Q: How does a small protein grip a site that mixes oily and aromatic side chains with polar loops and acidic groups? It has to cover the first kind without leaving the second short of hydrogen-bond partners. Here the target is a bacterial GyrI-like domain-containing protein, and the binder is a helical minibinder of 90 residues.

The target sequence is: MEVKIEKFPPLRVAFVRHVGPYDQCEAAWHKLCSHSEIFGCCSCGDPEQLMIGVCHDDPDVVPPEKIRYDAGVTVSDDFQPPEGVEVQELQGGDYGVIVHYGSYDGLLADYKWFYNEWLPGSGRKARSGPTLEIYRNSPSDTPPEKLETEIRIPLRDA

The starting binder is: GEEEASARWRELVERMSPDPESFPAFYERAIEAARALGPEEREDFWDAYHEYLAERMSPEEVVEVVFKHFPGREAALFLYRFFRYLRRRR

A: The structures and outcomes discussed here all come from computation, and none has been measured. At the start, binder helix 5 lies across target W29, M51 and Y135, helix 4 meets target H30, and helix 2 approaches the target loop around S140. Each trial changes the parent, meaning the best binder so far, and is compared with it.

Q: What does R35Y+E74K do?

A: It is computed to be strongly unfavorable. In the parent, R35 on helix 2 grazes target P139, T142 and P143, while binder E74 on helix 5 rests against target P139. The variant cannot be placed reliably on the target, so there are no new contacts to explain the loss.

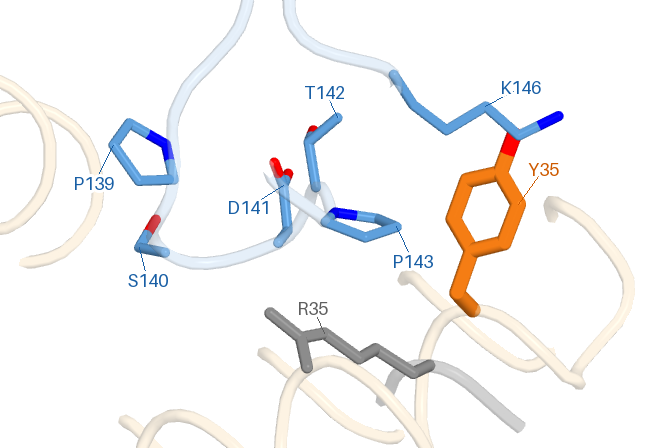
R35Y beside target P139, T142 and P143, with the old side chain gray, the new one orange and target residues blue. The close-ups each come from a single predicted structure, whose polar contacts are dashed; some don't hold up in repeat predictions, and the text doesn't count them.

Q: And R35W+E60Q+L77A?

A: That combination is computed to be unfavorable. Binder L77 on helix 5 normally touches target M51, Y135 and S138, whereas binder R35 has only marginal contacts and E60 no steady ones. Alanine offers less nonpolar surface, but the new arrangement is uncertain and no change is isolated.

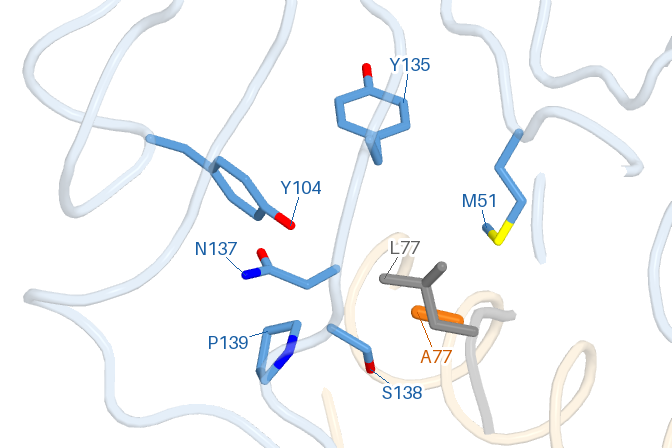
L77A near target M51, Y135 and S138.

Q: How about R35N+P71A+R73Y?

A: The result is computed to be very unfavorable, with no dependable bound structure. Binder R73 on helix 5 lies against target W29, Y104 and Y135 and forms a salt bridge with E133, which tyrosine cannot do. The changes at binder R35 and P71, a loop residue skimming target E26, may also contribute.

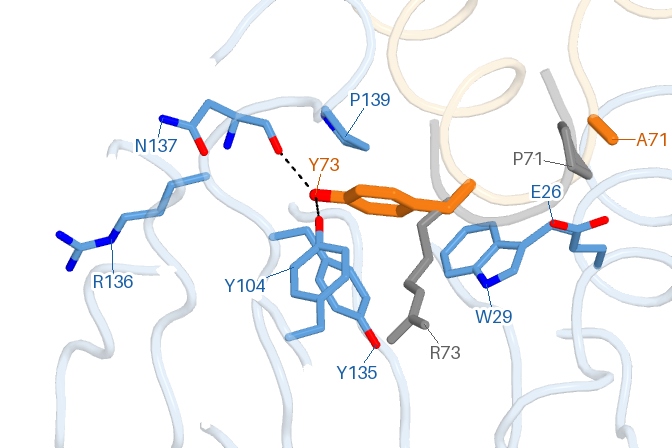
R73Y and P71A with target E26, W29, Y104 and Y135.

Q: What comes of P59E+R87K?

A: This pair is computed to be favorable and becomes the parent. On helix 4, binder P59 has no steady partner, but glutamate reaches target S36 with a hydrogen bond. Binder K87 touches target G40 as arginine does, and binder Y80 gains a hydrogen bond to target E48. The added polar contacts plausibly explain the gain.

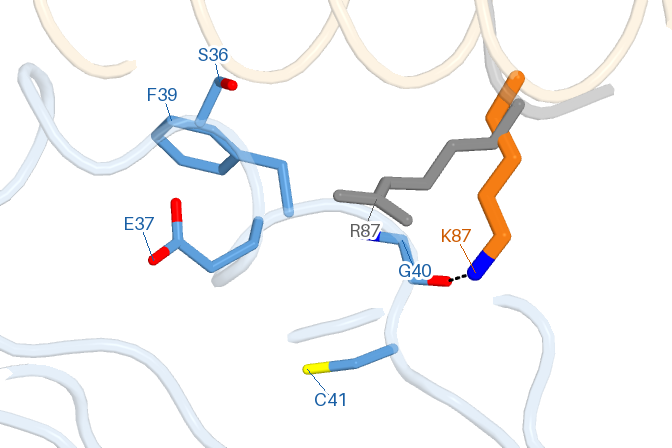
R87K beside target E37, F39 and G40.

Q: What about R35A+F83R+K87R?

A: It is computed to be far less favorable than the new parent, and its placement is unresolved. Binder F83 on helix 5 sits against target S36 and F39, so arginine may bring charge where a ring fits better. The other changes trim binder R35 and undo the recent lysine substitution.

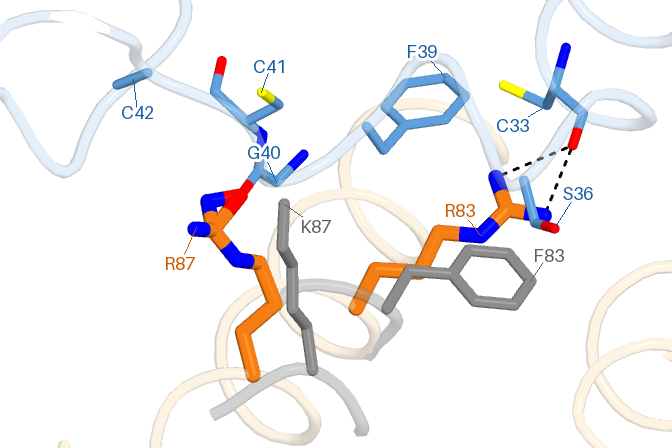
K87R and F83R near target S36, F39 and G40.

Q: How does R35K+E64Q+R73T fare?

A: These changes are computed to be heavily unfavorable. In the parent, E64 hydrogen-bonds to target H30, and binder R73 spans target W29, Y104 and Y135. Threonine is probably too short to cover those rings, though no trustworthy structure separates its effect from the others.

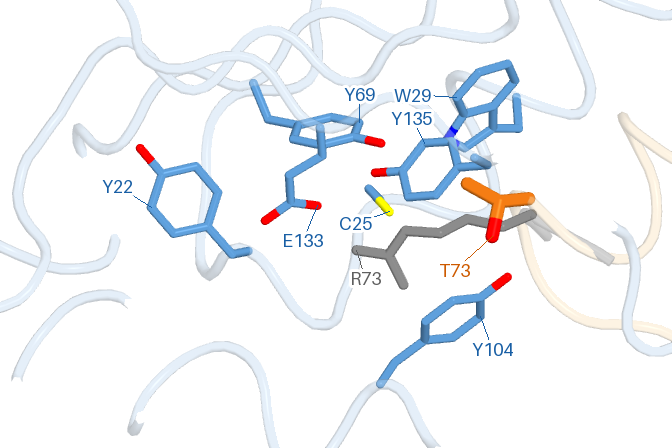
R73T among target W29, Y104, E133 and Y135.

Q: And E74Q+Y80Q+R81I?

A: This trial is also computed to be strongly unfavorable, with no reliable placement. All three positions are on helix 5. Binder Y80 covers target F39, Q49 and M51 and hydrogen-bonds to E48 and the Q49 backbone. Binder R81 pairs with target D141, and binder E74 meets target P139. Losing the ring or either charge could matter.

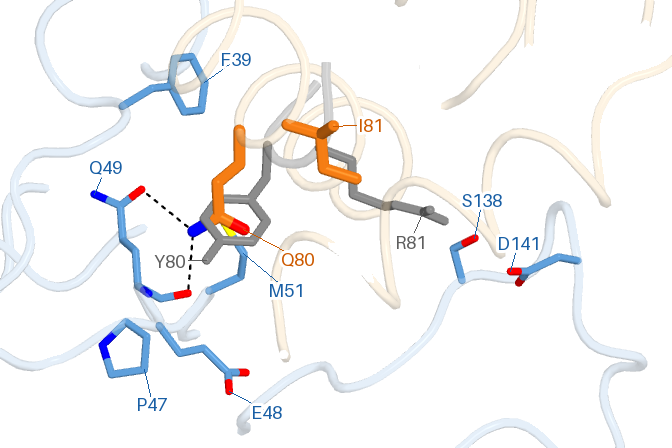
Y80Q and R81I with target F39, E48, Q49, M51 and D141.

Q: What happens with E64D+F78L?

A: It is computed to be favorable, and both changes are carried forward. The shorter binder D64 keeps the hydrogen bond to target H30. On helix 5, binder F78 only brushes target S140, while leucine settles against P139 and S140, suggesting a better fit. Binder F83 gains contact with target C33 and binder K87 bonds to the target E37 backbone, although binder Y80 loses its bond to target E48.

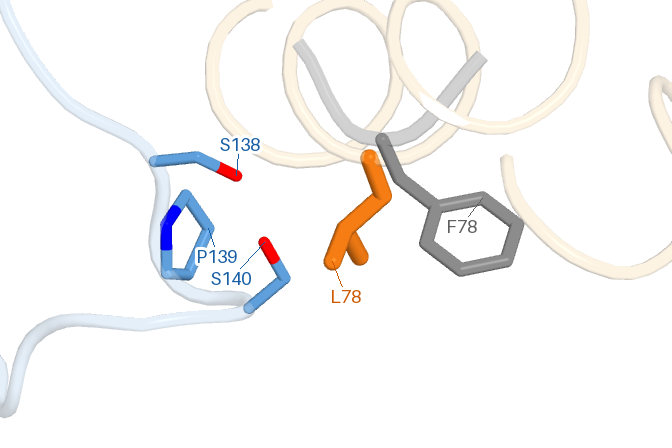
F78L beside target S138, P139 and S140.

Q: What does Y49K+L77A give?

A: The pair is computed to be sharply unfavorable. Binder L77 nestles against target M51, Y135, S138 and P139, a patch that alanine hardly reaches, and binder R84 loses its salt bridge to target E48. Binder position 49 on helix 3 has no steady target contact either way, but could affect the binder's own fold.

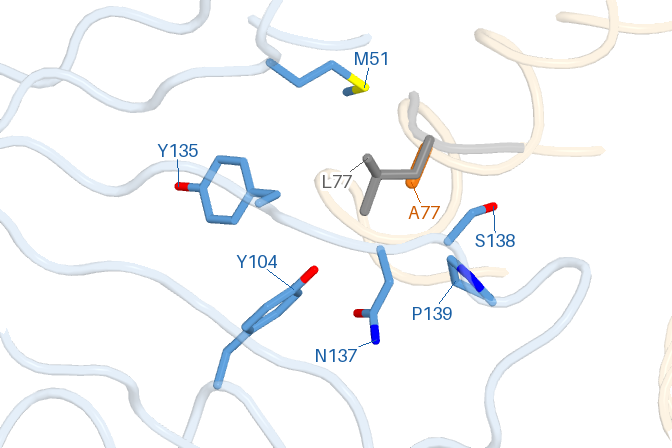
L77A facing target M51, Y135, S138 and P139.

Q: And R35W+E60Q?

A: That is computed to be unfavorable by a wide margin. In this parent, R35 hydrogen-bonds to the target backbone at P139 and T142. Tryptophan lies along target T142, P143 and P144 without those bonds, while binder Q60 only skims target S34. Binder L78, F83 and K87 also lose contacts, which suggests a broader shift.

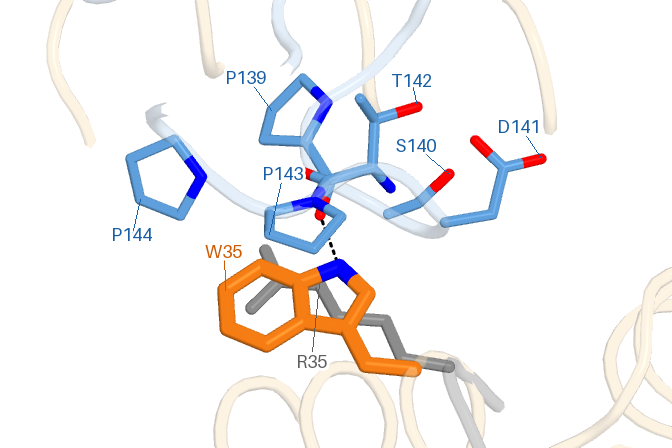
R35W along target P139, T142, P143 and P144.

Q: How does E74Q+L77I+R81L turn out?

A: It is computed to be very unfavorable. Binder Q74 still touches target P139, but binder I77, branched nearer its backbone, no longer meets target M51. Leucine at binder position 81 gives up the hydrogen bond to target S140 and the salt bridge with D141. Binder R35 loses its backbone bonds too, so a looser hold on this polar loop is a likely cause.

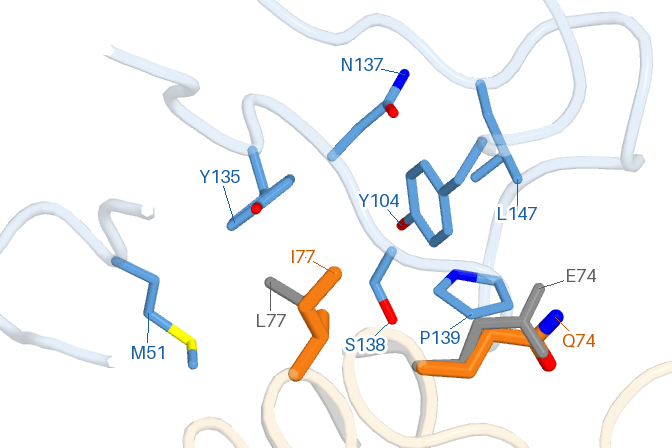
L77I and E74Q near target M51, Y135 and P139.

Q: What about R42A+F83W?

A: Together they are computed to be unfavorable. Binder R42 on helix 3 forms a salt bridge with target D141 that alanine cannot keep. Binder W83 touches target C33, S36 and F39 just as phenylalanine does, so its bulk brings no new partner, while binder I31, L77 and L79 lose contacts.

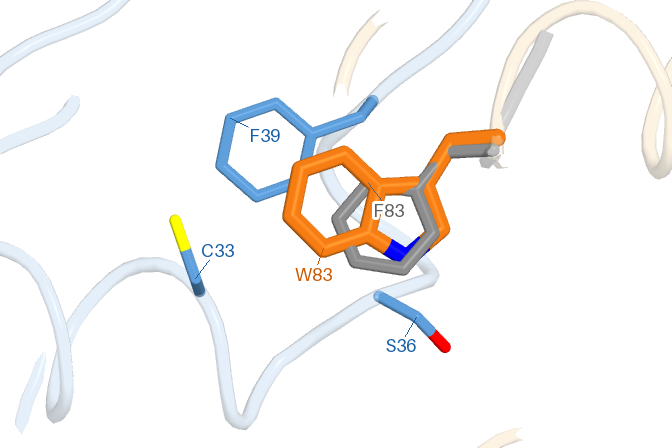
F83W against target C33, S36 and F39.

Q: What is predicted for R35W+H69A+L77A?

A: It is computed to be about neutral, so the parent stays. Binder W35 now keeps the bond to the target P139 backbone and covers D141 through P144. Binder A77 retains only target S138, and binder position 69 has no steady target contact before or after. Better loop coverage might offset the smaller side chain at 77, but the changes are not separated.

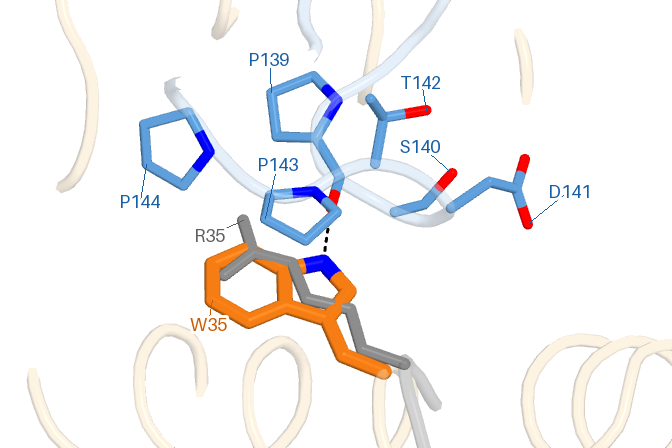
R35W beside target P139 through P144.

Q: And E74D+L77D+F83Y?

A: This set is computed to be highly unfavorable, and no credible bound arrangement emerges. Aspartate at binder position 77 would put a charge against target M51 and Y135, where shedding water is probably costly. Shortening binder E74 and adding a hydroxyl to F83 could contribute as well.

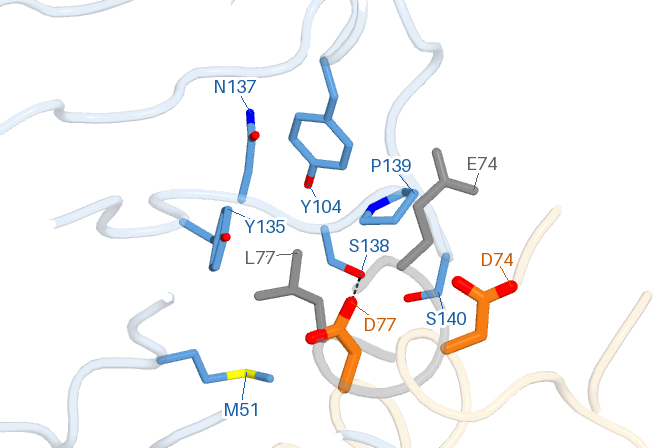
L77D and E74D with target M51, Y135 and P139.

Q: How about L77F+R84K?

A: It is computed to be strongly unfavorable. The local contacts do not explain why: binder F77 keeps leucine's partners and adds target N137, while binder K84 preserves the salt bridge to target E48. Elsewhere some contacts form, but binder R35 and E59 lose bonds to target T142 and S36, respectively, perhaps because the larger ring displaces the binder.

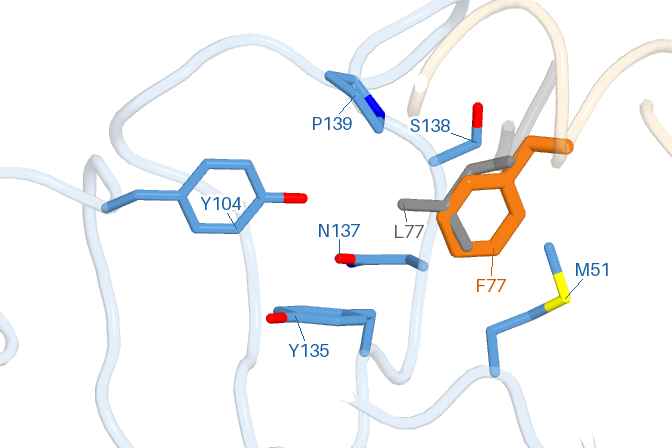
L77F among target M51, Y135, N137 and P139.

Q: What follows from A34S+R35W+G72A?

A: The combination is computed to be favorable and becomes the parent. Binder S34 hydrogen-bonds to the backbone of target S140, which alanine only grazes. Binder W35 keeps the target P139 backbone bond, loses that to T142 and extends to P144. On helix 5, binder A72 adds a methyl against target C25, E26 and W29, where glycine makes little contact. Any of these could contribute, as could a new bond from binder R73 to target Y135.

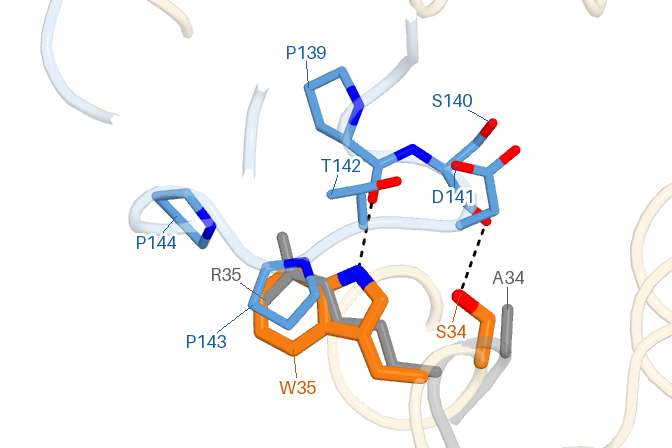
R35W and A34S beside target P139, S140, P143 and P144.

Q: What does G38T+E60Q do?

A: Its effect is computed to be roughly neutral, and neither change is kept. Binder position 38, in a loop, has no steady target contact either way. Binder Q60 gains a hydrogen bond to target S34, while binder K87 loses its bond to the target E37 backbone, possibly an even trade.

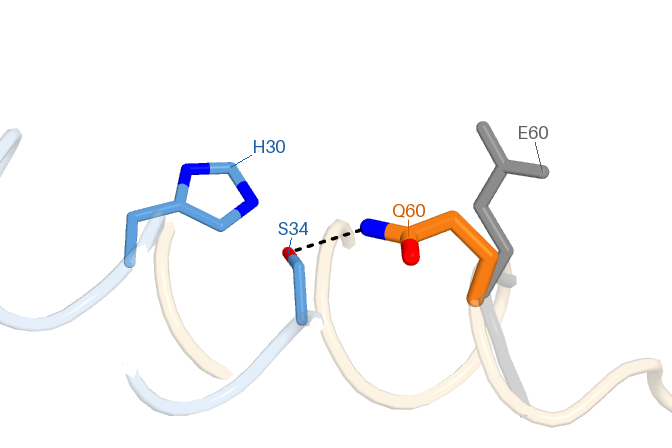
E60Q near target H30 and S34.

Q: And E59D+R73E?

A: That pair is computed to be unfavorable. The shorter binder D59 no longer reaches target S36. Binder E73 still touches target Y104 and Y135 but loses the hydrogen bond to Y135 and the salt bridge with E133, whose negative charge probably repels it. Binder R84 also loses its pairing with target E48.

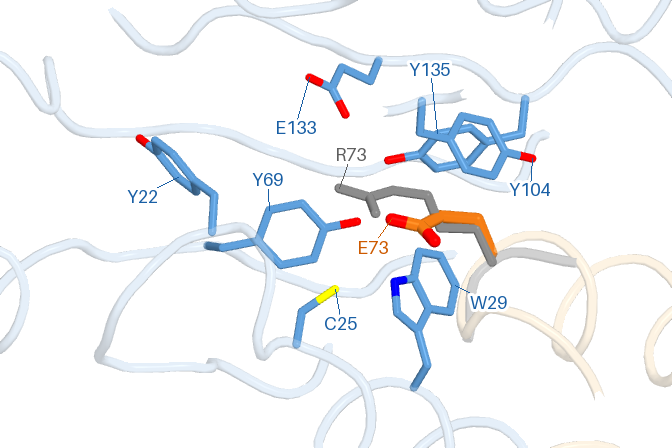
R73E with target Y104, E133 and Y135.

Q: Which design is best overall?

A: It carries A34S+R35W+P59E+E64D+G72A+F78L+R87K. It is computed to be far more favorable than the start, with a confidently predicted interface.

Its sequence is: GEEEASARWRELVERMSPDPESFPAFYERAIEASWALGPEEREDFWDAYHEYLAERMSEEEVVDVVFKHFPAREAALLLYRFFRYLKRRR

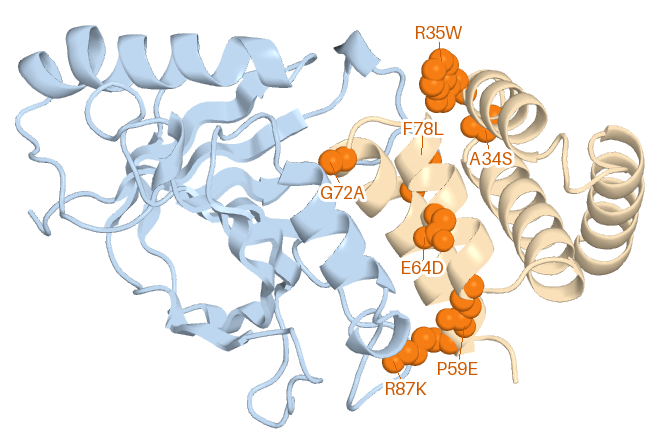
The whole final complex, with the target pale blue, the binder pale orange and side chains that differ from the start as orange spheres.

Q: What does this target want from a binder?

A: The predictions favor a closely fitted, largely nonpolar face on helix 5. Small binder A72 and A76 meet target W29, helped by binder F67 on helix 4. Binder L77 and L78 cover target M51, Y135 and P139, and the rings of binder Y80 and F83 meet target F39.

Around that face, they favor positive side chains at binder positions 73, 81 and 84, opposite target E133, D141 and E48, and hydrogen-bond acceptors at binder 59 and 64 that reach target S36 and H30. The target loop from P139 to P144 suits donors to its backbone and a broad ring, supplied by binder S34 and W35. That tryptophan depends on context, since it also appears in unfavorable combinations.

Because the changes come in groups, single-position lessons remain inferences. The predictions generally disfavor replacing binder R73 or R81, removing the rings at 80 or 83, and changing the size, shape or charge of L77, although alanine there is tolerated in one combination.